The target is an OmpA-like domain-containing protein from Rhodobacterales.

Target sequence: MVLTKGNTVDIRLMGKAMFASGSDQLSKDYLVVVGRVGEALKDEKGQIVVAGYSDSTPVGAGRFKSNEELSQARADAVMRIIAPMLGDPTRIIAEGHGAKDPIADNATKEGRAANRRIEILVVKSGGEGN

Starting minibinder sequence: DEVVENVEDYDEVITLRADDGTSFILLMKKDSSGSGSSSAIMYNSPDKSKLLSPKEAKKAAKSQKNSLLSSIVLKLLRLNYGVDDDQ

All structures and outcomes here are computed, with each effect inferred by comparing predicted complexes, and none is measured.

## Round 1: E12D

E12, in the binder's first strand, lies against the target's Y30 and V33. E12D keeps its charge but shortens it by one methylene group. For the E12D variant, the interface with the target is predicted to bind about as well as before.

D12 only grazes the target's M14, while the binder's V13 loses its packing with M14 and its backbone hydrogen bond to Y30. These losses carry no evident cost here. The starting design remains the template, the best design so far and the basis for the next substitution.

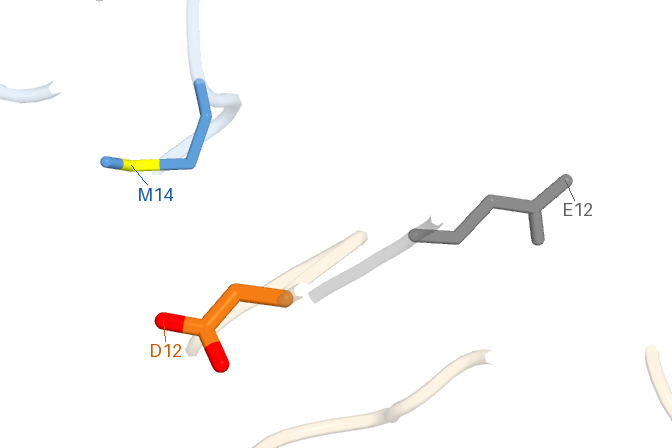
E12D near the target's M14, with the old binder overlaid on the new pose, the old side chain gray, the new one orange and target residues blue. Throughout, dashed lines are the polar contacts of just the one model drawn; some don't hold up in repeat predictions, and the text doesn't count them.

## Round 2: S33D

S33 sits in a binder loop and makes no consistent contact with the target. After S33D, the predicted affinity for the target is higher.

D33 makes no lasting contact either. Elsewhere, the binder's K30 gains a salt bridge with the target's D29, and the binder's D11 loses a backbone hydrogen bond to Y30. The benefit is probably indirect, perhaps because the altered loop helps position K30. S33D is carried forward in the template.

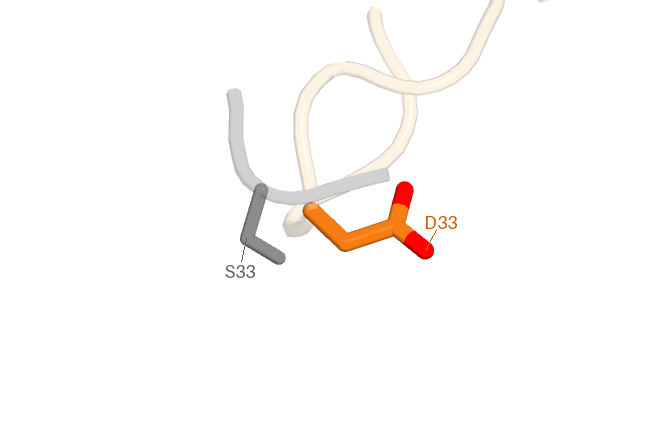
S33D, with no target residue close enough to be drawn.

## Round 3: E12D

E12D is now made in the template containing D33, where E12 still rests against the target's Y30 and V33. This time, predicted binding goes down.

D12 touches Y30 and hydrogen bonds to it, but no longer reaches V33. The binder's V13 again loses its M14 packing and its bond to Y30, and its E8 leaves the target's E110. Glutamate may span this surface better, although similar losses were tolerated in round 1, so the cost seems to depend on the background. E12 stays.

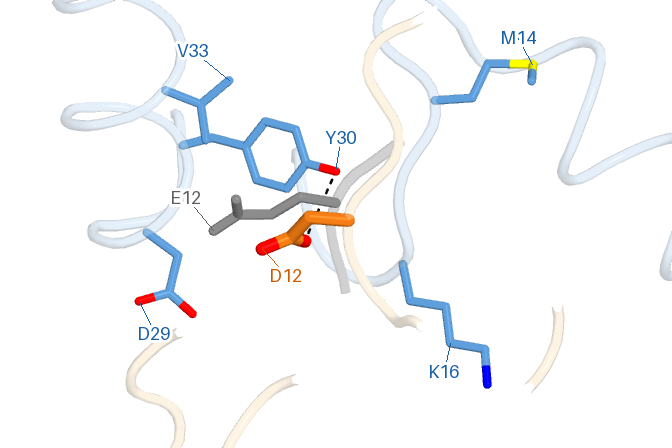
E12D with the target's M14, K16, D29, Y30 and V33.

## Round 4: L79Y

L79, in the binder's second helix, leans on R36 and E39 in a target helix. Relative to the template, L79Y makes the predicted interaction neither appreciably stronger nor weaker.

Y79 keeps both contacts and also reaches the target's A40. The binder's K75 gains a hydrogen bond to the A40 backbone, and its E8 trades contact with E110 for a salt bridge with the target's R116. Leucine may already cover the useful nonpolar surface here, leaving little for a ring to add. L79 is retained.

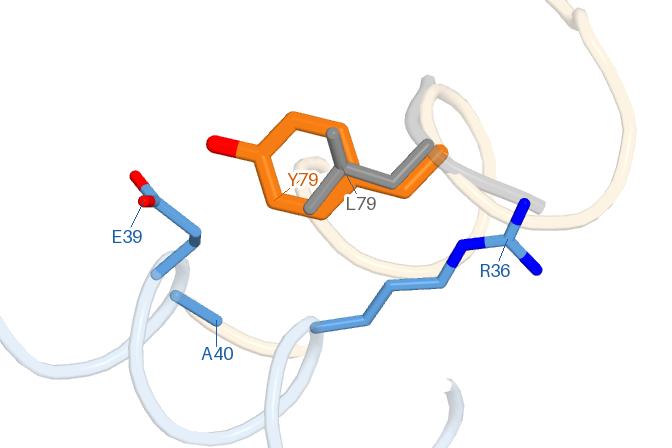
L79Y with the target's R36, E39 and A40.

## Round 5: D11E

D11, in the binder's first strand, only brushes the target's M14, G15, K16 and Y30. D11E extends its acidic side chain. In a word, the prediction for D11E is worse.

E11 forms a salt bridge with K16, while the binder's E8 loses contact with the target's E110. These contacts do not readily explain the decline. In general, an exposed salt bridge can yield little, because both partners give up water and freedom of motion. The template keeps D11.

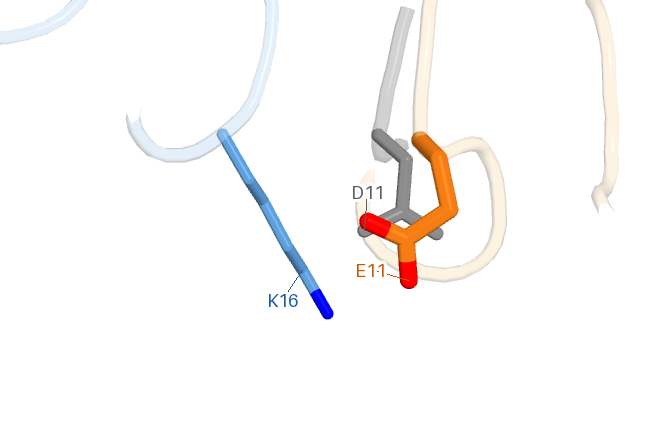
D11E with the target's K16.

## Round 6: N66I

N66, in the loop just before the binder's second helix, touches the target's G6 and hydrogen bonds to the backbone of T8. Once N66I is in the sequence, affinity is expected to be lower.

I66 still touches G6, but its hydrocarbon side chain cannot form a hydrogen bond. The binder's K75 also exchanges its salt bridge with the target's D43 for a bond to the A40 backbone, and the binder's D11 regains its bond to Y30. The likely lesson is that this stretch of target backbone prefers a polar partner. N66 is kept.

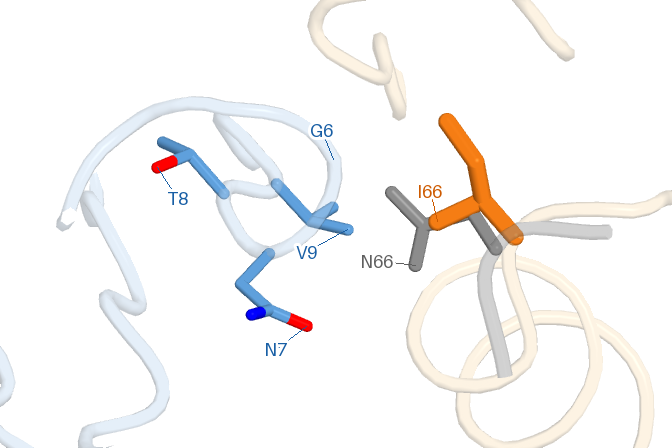
N66I with the target's G6, N7, T8 and V9.

## Round 7: L79F

L79F places a ring without a hydroxyl where the binder's leucine meets the target's R36 and E39. The L79F variant is predicted to bind much as the template does.

F79 preserves both contacts and adds a backbone hydrogen bond to R36, with a few small adjustments elsewhere. Together with round 4, this suggests that the position accepts several large hydrophobic side chains without rewarding aromaticity. The template is unchanged.

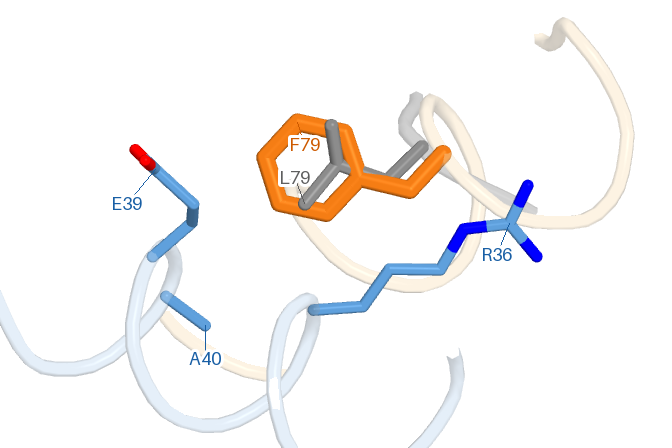
L79F with the target's R36, E39 and A40.

## Round 8: K30L

K30, in the binder's second strand, forms the salt bridge with the target's D29 that appeared in round 2. After K30L, the computed affinity for the target is lower.

The uncharged L30 makes only glancing contact with D29. The binder's V13 loses its bond to Y30, and new contacts from its D11, L16 and D19 evidently do not compensate. Loss of the charge pair is the simplest explanation, and it supports the proposed route by which S33D helps. K30 stays.

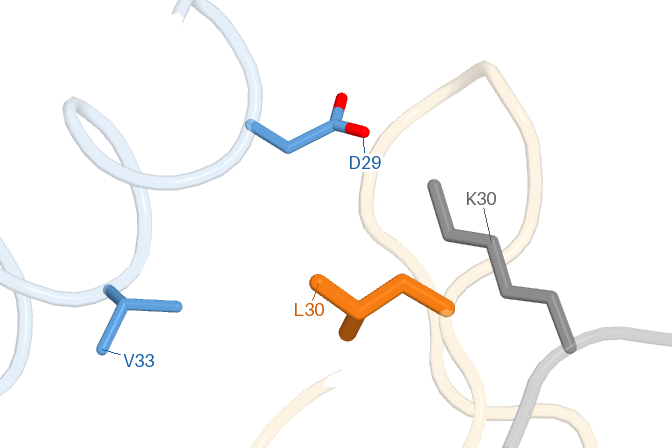
K30L with the target's D29 and V33, the old binder overlaid on the new pose.

## Round 9: Y10W

Y10, in the loop leading into the binder's first strand, forms a backbone-to-backbone hydrogen bond with the target's K16. With Y10W, predicted binding stays about where it was.

W10 makes the same bond and finds no new partner. Because the contact runs through the main chain, the type of ring probably matters little. The template retains Y10.

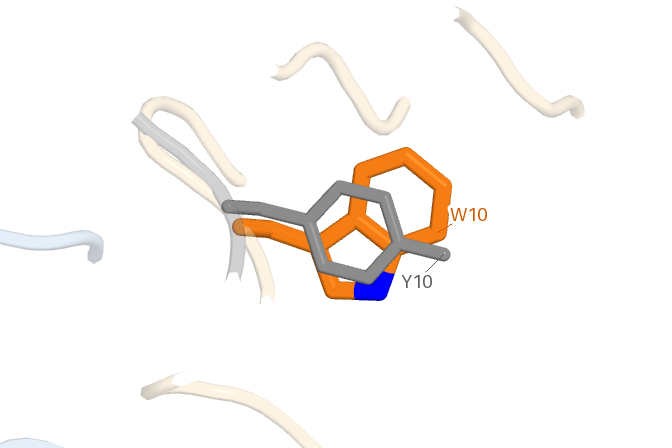
Y10W, with no target residue near enough to be drawn.

## Round 10: I14L

I14, in the binder's first strand, nestles against the target's L13 and V33. I14L moves the branch point of the side chain without changing its size. Relative to the template, I14L makes the modelled interaction weaker.

L14 keeps L13 and reaches the target's I11 and V37, but gives up V33. Touching more residues need not mean fitting better. Isoleucine may match this hydrophobic patch more closely, and its branching at the beta carbon generally favors a strand conformation. I14 is kept.

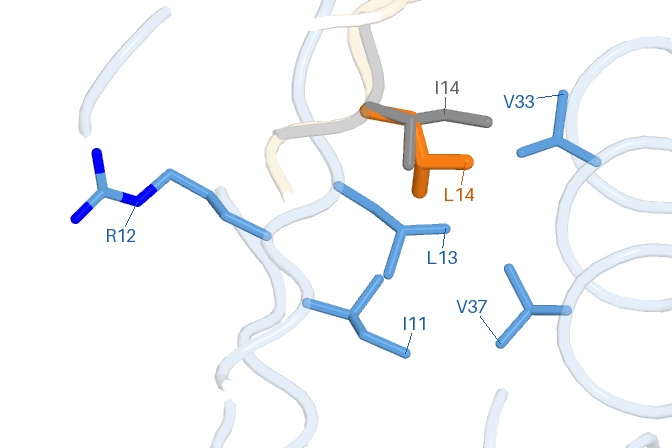
I14L with the target's I11, R12, L13, V33 and V37.

## Round 11: T15D

T15, also in the binder's first strand, pairs with the target's R12 through backbone hydrogen bonding. Summed up in a word, the computed outcome of T15D is better.

D15 preserves that pairing and now also lies against R12. An acidic group beside arginine is plausibly favorable, particularly with the binder's own R17 nearby, although no salt bridge is seen. The binder's V7 gains contact with the target's A113, and its D11 now touches K16 and forms a backbone bond with A17, which suggests more extensive strand pairing. T15D joins S33D in the template.

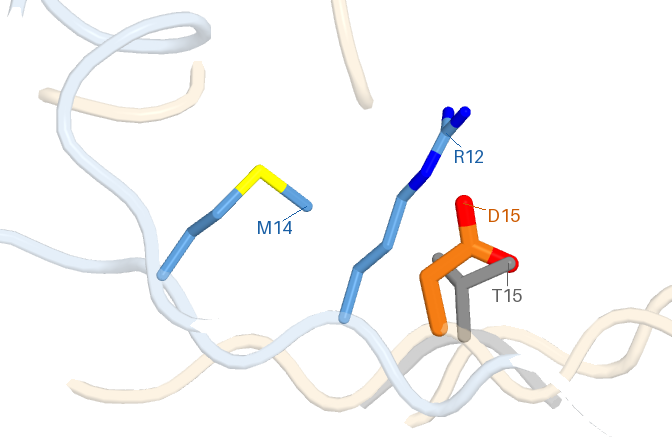
T15D with the target's R12 and M14.

## Round 12: V13I

The binder's V13 lies against the target's M14, pairs with its backbone, and makes a backbone hydrogen bond to Y30. With V13I in the sequence, the expected affinity is essentially unchanged.

I13 retains all three interactions. The binder's D11 loses contact with the target's K16, while its E8 leaves K109 and gains a salt bridge with R116. Isoleucine, like valine, is hydrophobic and beta-branched, which probably makes them interchangeable here. V13 remains.

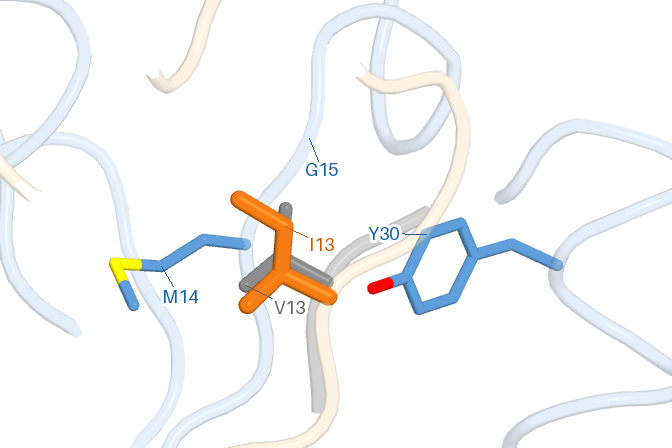
V13I with the target's M14, G15 and Y30.

## Round 13: L69F

L69, in the binder's second helix, touches V9 on a target strand. For the L69F variant, the interface is modelled to bind about the same.

F69 likewise touches only V9, while the binder's I72 loses contact with the target's I11. The ring seems to fit without finding more surface to bury. L69 stays in the template.

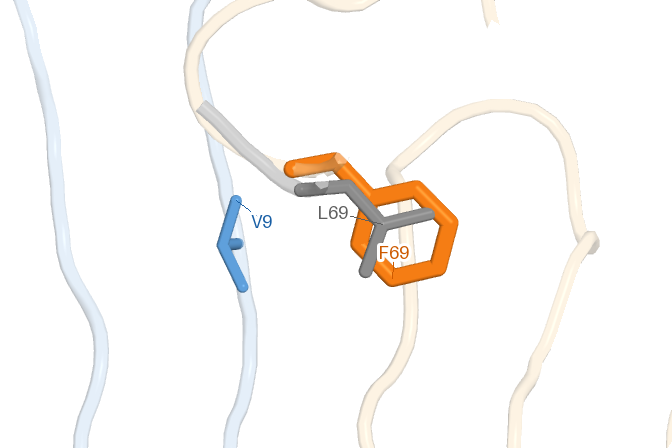
L69F with the target's V9.

## Round 14: G34P

G34 follows D33 in a binder loop and has no persistent contact with the target. After G34P, the predicted affinity is much lower.

P34 makes a backbone hydrogen bond to the target's R36, and the binder's V13 gains contact with V33. However, the binder's V7 loses its hold on the target's M14, A113 and A114. Glycine permits backbone angles that proline forbids, so the substitution may reshape the loop and disturb how the binder sits. G34 is retained.

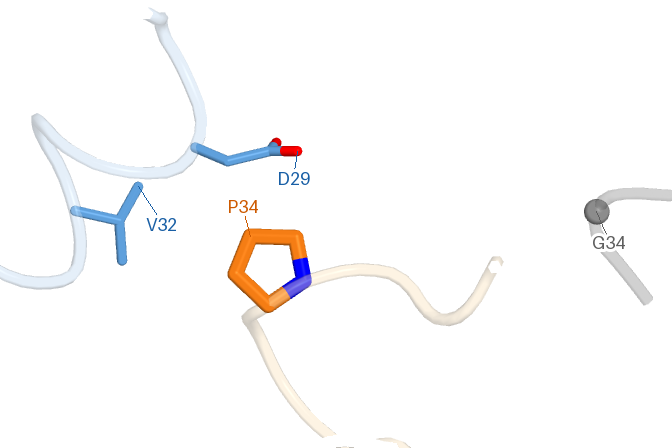
G34P with the target's D29 and V32, the old binder overlaid on the new pose.

## Round 15: E12D

E12D is next made in the template containing both D33 and D15, where E12 again contacts the target's Y30 and V33. Predicted binding goes down sharply.

D12 keeps V33 but loses Y30. The binder's V7 comes away from M14 and A113, and its D11 loses the backbone bond with A17 gained in round 11. In none of the three backgrounds does aspartate touch both Y30 and V33. That shortfall may matter more as the surrounding interface improves, which would explain how one substitution ranges from neutral to very costly. E12 stays.

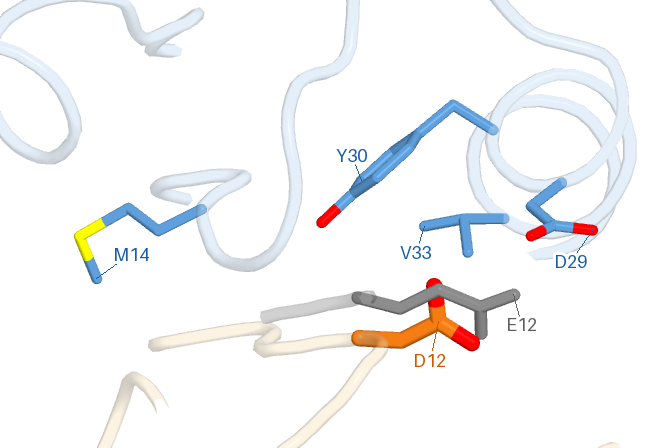
E12D with the target's M14, D29, Y30 and V33.

## Round 16: V13Y

V13Y puts a large aromatic side chain where the binder's valine meets the target's M14 and bonds through its backbone to Y30. Relative to the template, V13Y makes the computed interaction far weaker.

Y13 keeps both kinds of contact with M14 but loses the bond to Y30. The binder's V7 also loses M14, A113 and A114. Since isoleucine is tolerated, the ring may simply be too bulky for a site where V7 shares the same methionine. The template keeps V13.

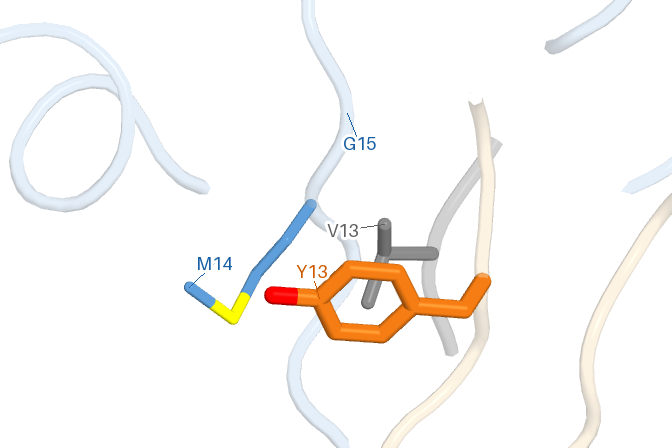
V13Y with the target's M14 and G15.

## Round 17: V13E

V13E introduces a negative charge at the same binder position, where valine contacts the target's M14 and Y30. In a word, the prediction is worse, and by a wide margin.

E13 still pairs with and touches M14, but the Y30 bond and the same three V7 contacts disappear. The binder's E12 also ends up near the target's like-charged D29. Taken together, the variants suggest that position 13 needs a compact, beta-branched hydrophobic residue. V13E is not carried forward.

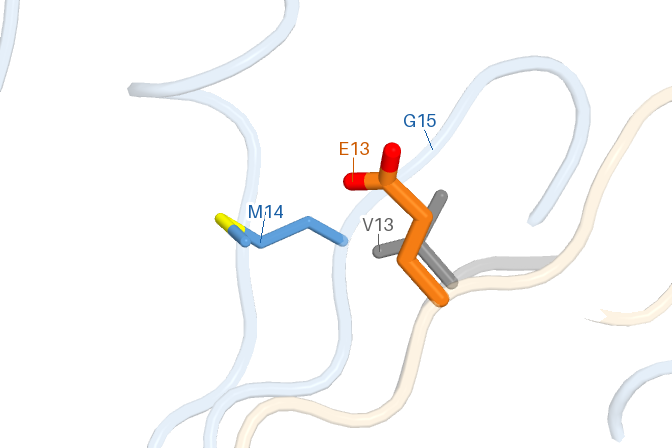
V13E with the target's M14 and G15.

## What the predictions favor

The best design carries S33D+T15D. It is predicted to bind far better than the starting design, and its interface is modelled with confidence.

Final sequence: DEVVENVEDYDEVIDLRADDGTSFILLMKKDSDGSGSSSAIMYNSPDKSKLLSPKEAKKAAKSQKNSLLSSIVLKLLRLNYGVDDDQ

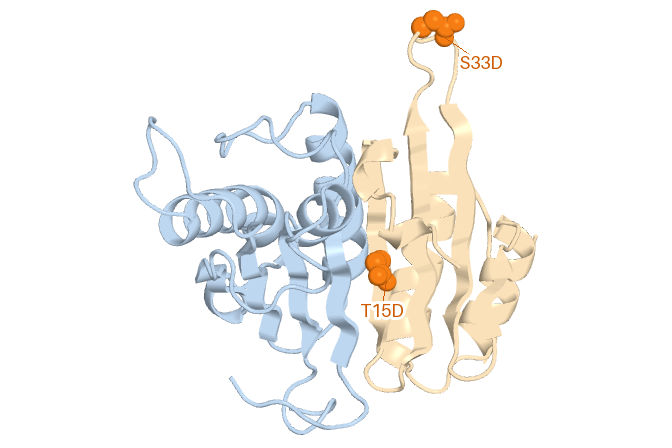
The whole final complex, with the target pale blue, the binder pale orange and the side chains that differ from the start as orange spheres.

The predictions favor a binder strand that pairs with the target's backbone at D10, R12, M14, K16 and A17. Along that strand, they prefer aspartate at binder position 11, glutamate at 12 to span Y30 and V33, valine or isoleucine at 13 against M14, isoleucine at 14 against L13 and V33, and aspartate at 15 beside R12. The binder's V7 also seems important, since every large decline coincides with its leaving the target's M14 and A113.

The binder's second helix supplies hydrophobic contact through L68, L69, I72, L76 and L79, covering the target's V9, I11, R36, V37, A40 and L41. Of these binder positions, only 69 and 79 are varied, and aromatic rings there are tolerated without predicted gain. Around this core, the models favor a polar N66 toward the target's T8 backbone, a positive K30 opposite the target's D29, and D33 and G34 in the loop that follows K30.

The changes to avoid in the binder are a bulky ring or an acidic side chain at 13, shortening at 12, lengthening at 11, leucine at 14, proline at 34, and hydrophobic replacements for K30 or N66.